# Nanobody substitutions against MsrB

The target is the peptide methionine sulfoxide reductase MsrB.

Target sequence: MGGEKVVKTEAEWRAQLTPEQYRVTREHGTERACTGAYWNTKDNGVYVCVCCDQPLFDSLSKFDSGTGWPSFAEPVADEHVSTRTDRSHFMVRTEILCSRCDAHLGHVFPDGPPPHGLRYCLNSVALKLVPRSEPGQKK

Starting nanobody, numbered sequentially along the chain: QVQLVESGGGLVQAGGSLRLSCAASGFTVSSVSTYWYRQAPGKEREWVAAITSGTGRTEYADSVKGRFTISRDNAKNTVYLQMNSLKPEDTAVYYCYVPLHDDYWGQGTQVTVSA

Modelled complex:
Amino acid sequence: MGGEKVVKTEAEWRAQLTPEQYRVTREHGTERACTGAYWNTKDNGVYVCVCCDQPLFDSLSKFDSGTGWPSFAEPVADEHVSTRTDRSHFMVRTEILCSRCDAHLGHVFPDGPPPHGLRYCLNSVALKLVPRSEPGQKK
Amino acid sequence: QVQLVESGGGLVQAGGSLRLSCAASGFTVSSVSTYWYRQAPGKEREWVAAITSGTGRTEYADSVKGRFTISRDNAKNTVYLQMNSLKPEDTAVYYCYVPLHDDYWGQGTQVTVSA
Repeated sequence: MGGEKVVKTEAEWRAQLTPEQYRVTREHGTERACTGAYWNTKDNGVYVCVCCDQPLFDSLSKFDSGTGWPSFAEPVADEHVSTRTDRSHFMVRTEILCSRCDAHLGHVFPDGPPPHGLRYCLNSVALKLVPRSEPGQKK
Repeated sequence: QVQLVESGGGLVQAGGSLRLSCAASGFTVSSVSTYWYRQAPGKEREWVAAITSGTGRTEYADSVKGRFTISRDNAKNTVYLQMNSLKPEDTAVYYCYVPLHDDYWGQGTQVTVSA
């Protein structure tokens, strides 16, 4: 019953995703602060991966971080995200990826709210908000 | 292997209470958000309540707020739904659901509320 990775070619992803979705999720881009769909929304639901629809974050864990990007205290399941060290010019950050399809989502920081102290700072364009009445039912 | 087993359903009079259990195996309930859904005959499955993974924050559908409480007992690896002030419209099969590497649903437990 282990989950299986979703692997597609560059052409397949480009056919599925908008240019901005592709740039962020497949080329590790970052949307501009305060420009994404979800940075200040309070709508209820589950944020799924825009690439593969894996549930990633529940709106219950969303909080206002003041950063201009949507921020979450924890994922819906620990195994739905994976981490990788990102050694950019001026800092070491922890990249967050969708564990099913390796989409780049954003970064996690140790300056979040209790009890975990974590802030998952994500790109809106990597996410799609769905109502809880529509769980990912791929059976 | 991941498994969810609901229990605690039954026949109850309006105004009464039931506590449903969702016993989990194959994963730790605090590692994933857990959701209760229900489905009445001839209707689509609807969301009832949610509890987040580590933080344990909860939310409820408007139709059950103030009457139902979702909770979690990590030592027993079990999620509960305490249903108070039951109404005939709460009659349904109740399912727990977790979004792990796949979507996992329990087989459901019947709740019947008589007038």

Every complex here is a computed model, and every binding outcome is a prediction rather than a measurement.

## Pro99Phe and Leu100Arg

In the binder's CDR3, Pro99 rests against target Pro55 and Val76, and both Pro99 and Leu100 hydrogen-bond through their backbones to target His80. Carrying Pro99Phe and Leu100Arg, the binder is predicted to bind far worse than the baseline, the starting design. No reliable pose emerges. Losing proline's rigidity may unsettle the loop, but either substitution could be responsible.

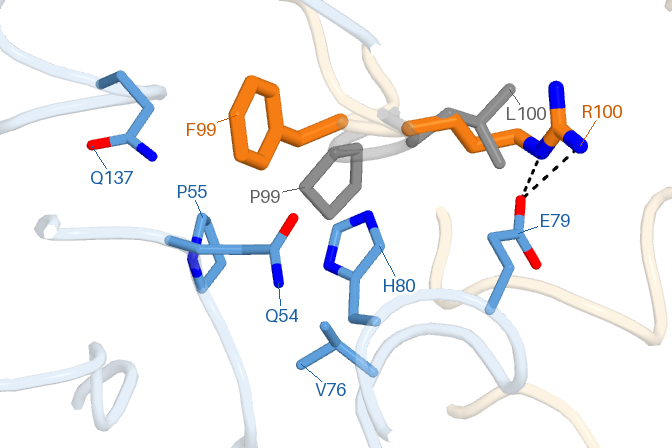
Pro99Phe and Leu100Arg near target Pro55, Val76 and His80, with old side chains gray, new ones orange and target residues blue. Here and below, any dashes link polar atoms that lie close in one sampled model; some don't hold up in repeat predictions, and the text doesn't count them.

## Ser33Val and His101Phe

Ser33 in CDR1 touches target Val76 and pairs with it backbone to backbone, while His101 in CDR3 lies against target Met1, Gly2 and Gly3. With Ser33Val and His101Phe, predicted binding stays about where it was, and the baseline stands. Val33 preserves the pairing, and Phe101 trades Met1 for target Glu79. Binder Ser53 loses its bond to target Pro75. Both positions seem to tolerate nonpolar side chains.

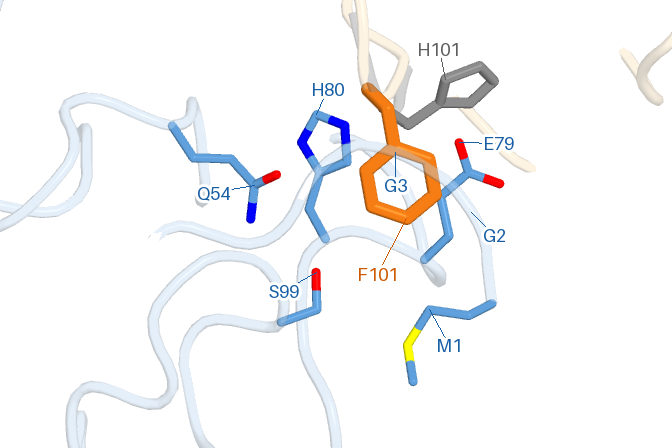
His101Phe beside target Met1, Gly2, Gly3 and Glu79.

## Tyr35Asp

Tyr35 in CDR1 hydrogen-bonds to target Asp58 and leans on target Arg132. Tyr35Asp is predicted to impair binding and is dropped. Asp35 forms a salt bridge with Arg132 but brings a negative charge close to Asp58. That repulsion and the lost hydrogen bond likely outweigh the gain.

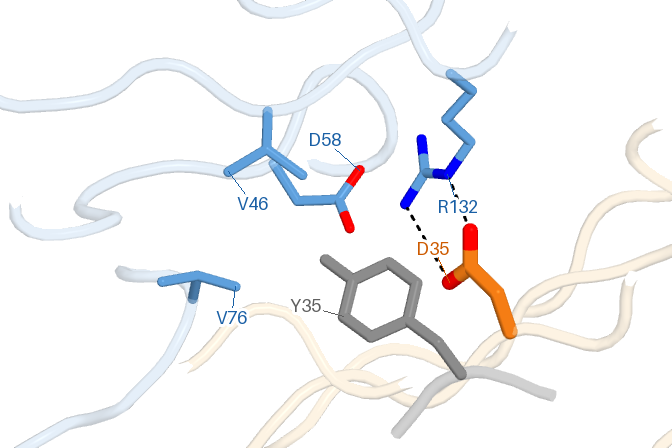
Tyr35Asp near target Asp58 and Arg132.

## Ser33Thr and Gly54Arg

Ser33 pairs with target Val76, and Gly54 in CDR2 offers only a backbone hydrogen bond to target Glu74. The predicted effect of Ser33Thr and Gly54Arg on affinity is beneficial, and this mutant becomes the baseline. Thr33 adds a hydrogen bond to Val76's backbone. Arg54 keeps the Glu74 bond, makes a salt bridge with target Asp78 and hydrogen-bonds to target His116 and Tyr120. A positive charge plausibly suits this acidic patch, though neither substitution is tested alone.

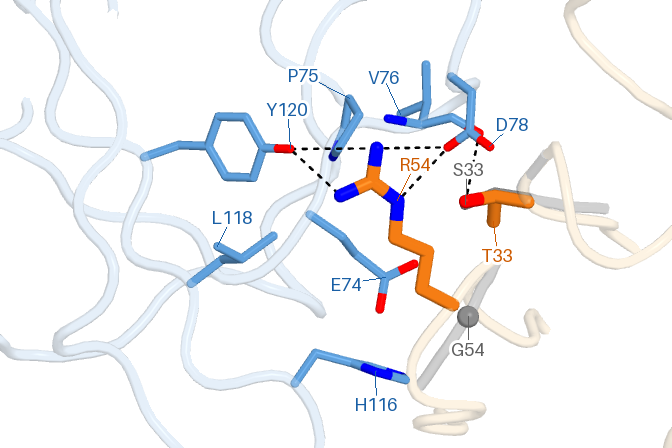
Gly54Arg and Ser33Thr with target Glu74, Val76, Asp78, His116 and Tyr120.

## Ala50Trp and Arg57Phe

In CDR2, Ala50 only grazes target Leu60, whereas Arg57 lies against it and hydrogen-bonds to its backbone. With Ala50Trp and Arg57Phe, modelled binding deteriorates sharply relative to the baseline, so both are discarded. The mutant has no dependable pose. Tryptophan may be too bulky here, and phenylalanine cannot supply arginine's hydrogen bond.

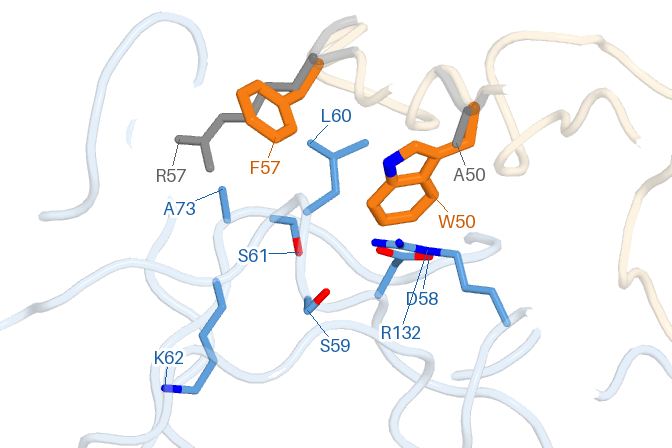
Arg57Phe and Ala50Trp laid onto the earlier design's pose, near target Leu60 and Arg132.

## Glu59Val and Leu100Ile

Glu59 in CDR2 touches target Leu60 and forms a salt bridge with target Arg132, despite lying near target Asp58. Binder Leu100 bonds through its backbone to target His80. For the Glu59Val and Leu100Ile mutant, we'd expect binding far weaker than the baseline's, and it is set aside. No convincing complex forms. The missing salt bridge is a plausible cause, though isoleucine's branching could also disturb CDR3.

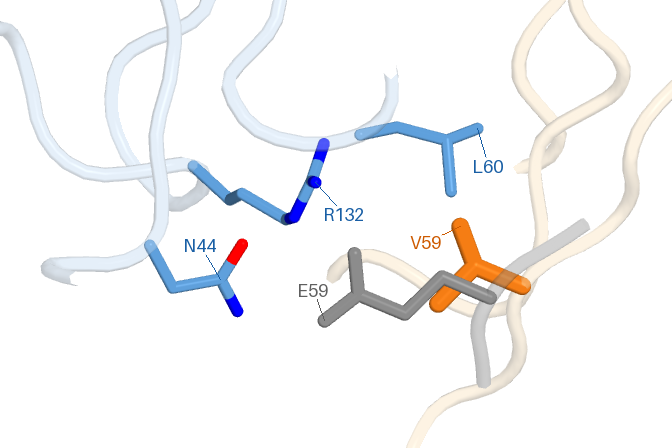
Glu59Val near target Asn44, Leu60 and Arg132.

## Arg54Asp and Arg57Lys

Binder Arg54 bridges to target Asp78, and binder Arg57 bonds to target Leu60's backbone. Carrying Arg54Asp and Arg57Lys, the binder is expected to bind much worse than the baseline, which keeps both arginines. Asp54 places a negative charge beside target Glu74 and Asp78, while Lys57 still touches Leu60 but loses the hydrogen bond. Both losses may contribute.

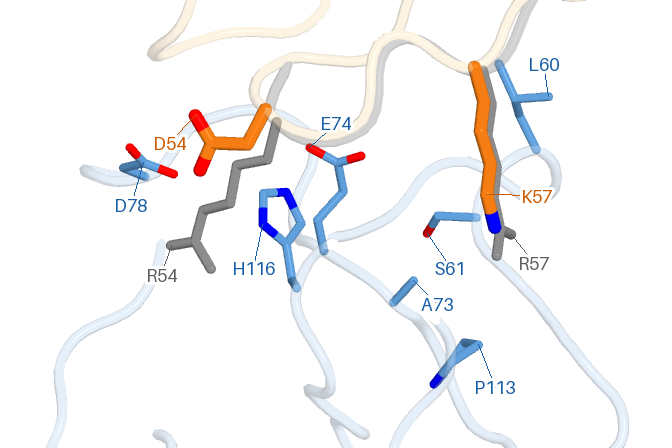
Arg54Asp and Arg57Lys with target Leu60, Glu74, Asp78 and His116.

## Ser31Gly and Asp103Ala

Ser31 in CDR1 pairs backbone to backbone with target Asp78, and Asp103 in CDR3 just brushes target Gly136. When it comes to Ser31Gly and Asp103Ala, predicted binding gets much worse, and neither is kept. The model finds no trustworthy pose. The old contacts explain this poorly, although glycine might loosen CDR1.

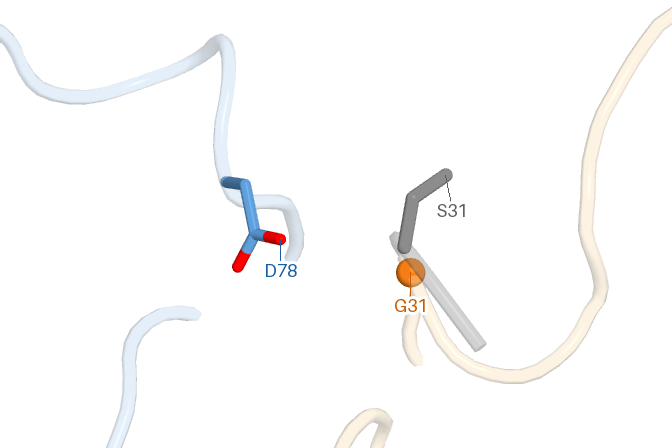
Ser31Gly beside target Asp78.

## Thr52Ser

Thr52 in CDR2 touches target Leu60 and Glu74 and hydrogen-bonds to the latter. Thr52Ser is predicted to improve binding and enters the baseline. Ser52 retains the hydrogen bond and the Leu60 contact, and binder Arg57 now reaches target Ser61. Removing a methyl group may let the loop settle more comfortably.

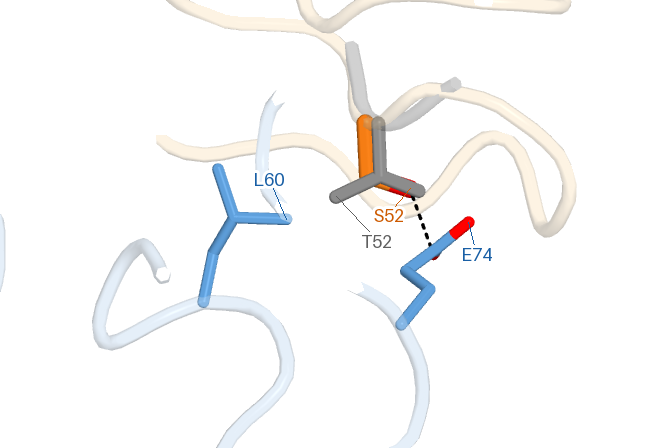
Thr52Ser with target Leu60 and Glu74.

## Tyr97Phe and Asp102Ser

In CDR3, Tyr97 rests on target Pro135, and Asp102 has no lasting target contact. Little or no effect on affinity is expected from Tyr97Phe and Asp102Ser, so the baseline is unchanged. Phe97 still meets Pro135 and Ser102 remains unengaged, suggesting that neither the hydroxyl nor the charge matters much.

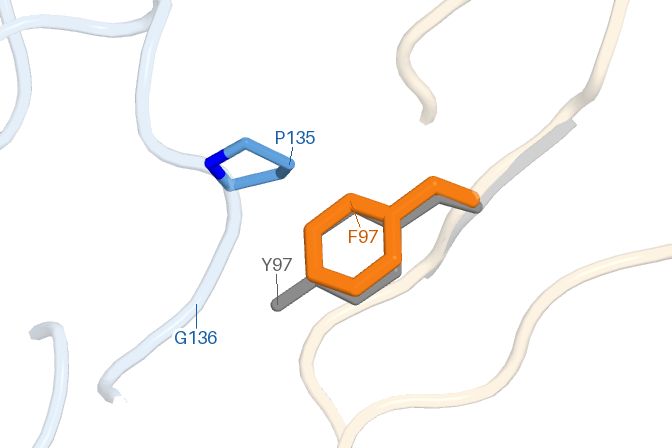
Tyr97Phe near target Pro135 and Gly136.

## Tyr35Ile and Glu59Ile

Binder Tyr35 hydrogen-bonds to target Asp58 and Glu59 to target Asn44, and both engage target Arg132. With Tyr35Ile and Glu59Ile, computed binding falls far below the baseline's, and the pair is rejected. No credible pose remains. Isoleucine can make neither hydrogen bond nor the salt bridge, which likely leaves this charged patch poorly matched.

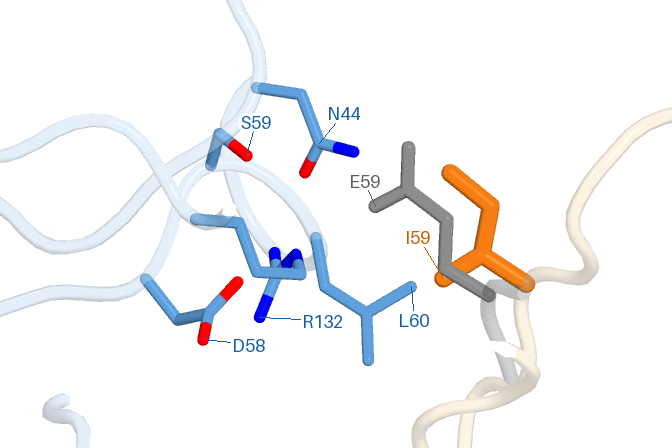
Glu59Ile near target Asn44, Asp58, Leu60 and Arg132.

## Ser53Asp and Thr55Val

In CDR2, Ser53 hydrogen-bonds to target Glu74 and the backbone of target Pro75. Thr55 bonds to Glu74 through both backbone and side chain, and touches target Pro115. For the Ser53Asp and Thr55Val mutant, we'd expect much weaker binding than the baseline's, so it goes no further. Asp53 loses both bonds and sits near the like charges of target Glu74 and Asp78. Val55 loses only its side-chain bond, making Asp53 the likelier cause.

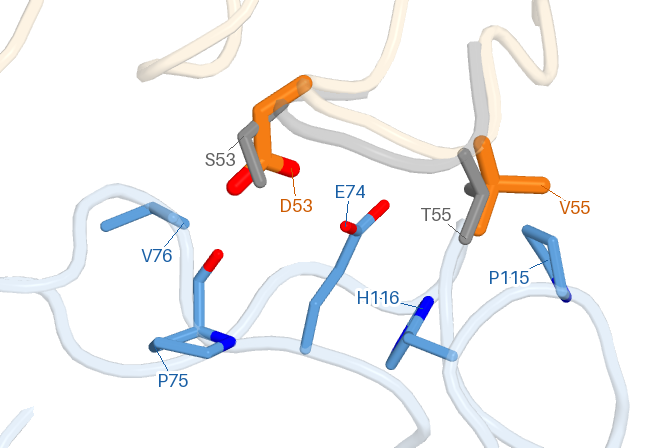
Thr55Val and Ser53Asp with target Glu74, Pro75 and Pro115.

## Ser31Thr and Thr55Leu

Binder Ser31 pairs with target Asp78's backbone, and binder Thr55 contacts target Glu74 and Pro115. Carrying Ser31Thr and Thr55Leu, the binder is predicted to bind better than the baseline and replaces it. Thr31 keeps the pairing and nestles against Asp78. Leu55 gives up the side-chain bond to Glu74 but reaches target His116, which binder Arg54 no longer rests against. Added packing at either position may explain the gain.

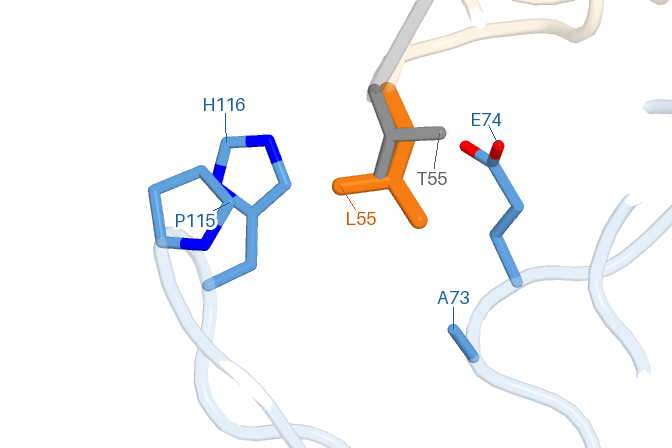
Thr55Leu with target Glu74, Pro115 and His116.

## Tyr35Asp and Tyr97Asn

Binder Tyr35 bonds to target Asp58 and lies against target Arg132, while Tyr97 has no persistent contact in this baseline. With Tyr35Asp and Tyr97Asn, predicted binding gets worse, and both are dropped. Asp35 again bridges to Arg132 but loses Asp58, and Asn97 only skims target Lys138. Binder Thr33, Tyr37 and Pro99 each lose a hydrogen bond. Since Tyr35Asp alone fared worse earlier, it probably contributes here.

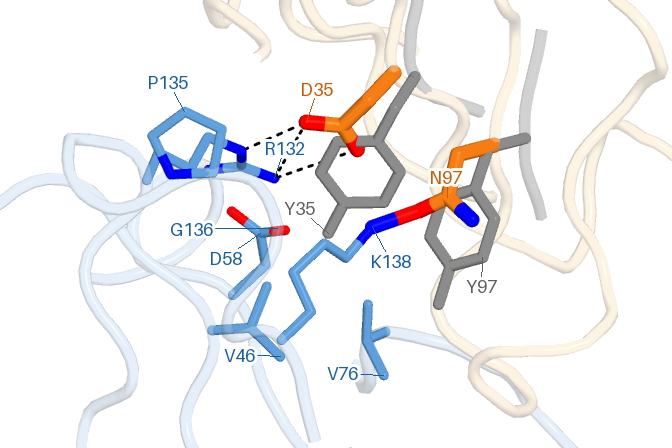
Tyr35Asp and Tyr97Asn with target Asp58, Arg132, Pro135 and Lys138.

## Ser52Asn

Binder Ser52 touches target Leu60 and hydrogen-bonds to target Glu74. Ser52Asn is expected to impair binding severely and is not kept. Asn52 touches both residues without making that bond. Binder Thr31 also loses target Asp78, and Ser53 its bond to target Pro75. The larger side chain may shift the CDR loops, consistent with serine outperforming threonine.

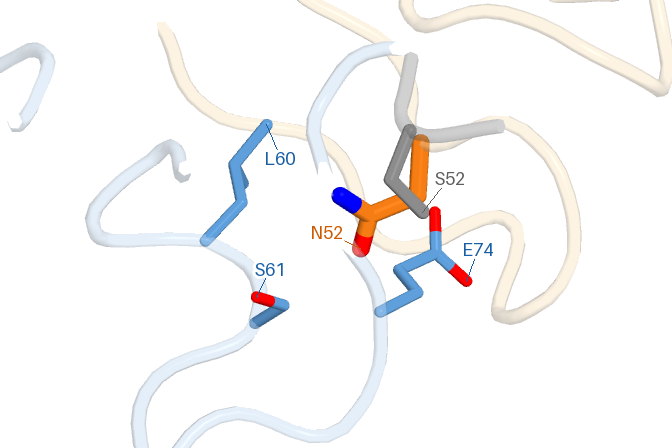
Ser52Asn near target Leu60, Ser61 and Glu74.

## The final design

The best design carries Ser31Thr, Ser33Thr, Thr52Ser, Gly54Arg and Thr55Leu. It is predicted to bind far better than the starting nanobody, with moderate confidence in the modelled interface.

Final sequence: QVQLVESGGGLVQAGGSLRLSCAASGFTVSTVTTYWYRQAPGKEREWVAAISSRLGRTEYADSVKGRFTISRDNAKNTVYLQMNSLKPEDTAVYYCYVPLHDDYWGQGTQVTVSA

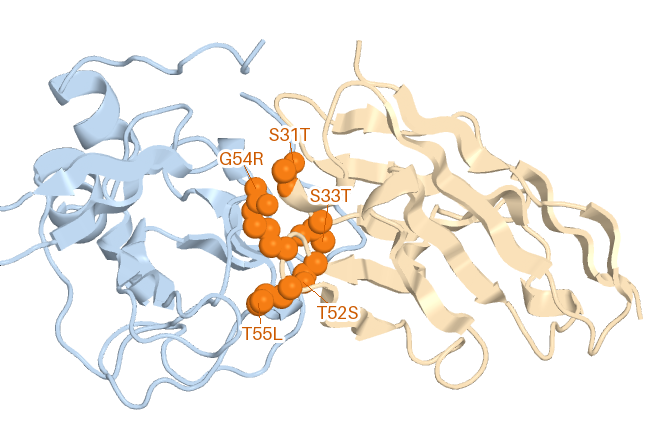
The final complex, with the target pale blue, the binder pale orange and side chains that differ from the start as orange spheres.

## What the predictions favor

Around target Glu74 to Asp78, the predictions favor small hydroxyl side chains at binder positions 52 and 53, arginine at 54 and leucine at 55. Threonines at 31 and 33 preserve backbone pairing with this stretch. Of these preferences, only serine at 52 is tested in isolation.

Around target Asp58, Leu60 and Arg132, they favor keeping binder Tyr35, Arg57 and Glu59, which combine packing with polar bonds, alongside framework Tyr37 and Trp47, which are never varied. In CDR3, Pro99 and Leu100 hold target His80 through their backbones and seem best retained, while positions 97, 101 and 102 appear more forgiving.

The models argue against aspartate at binder positions 35, 53 and 54, all near target acids, and against asparagine at 52. Paired substitutions also caution against bulk at 50, glycine at 31 and nonpolar replacements at 35, 57 or 59.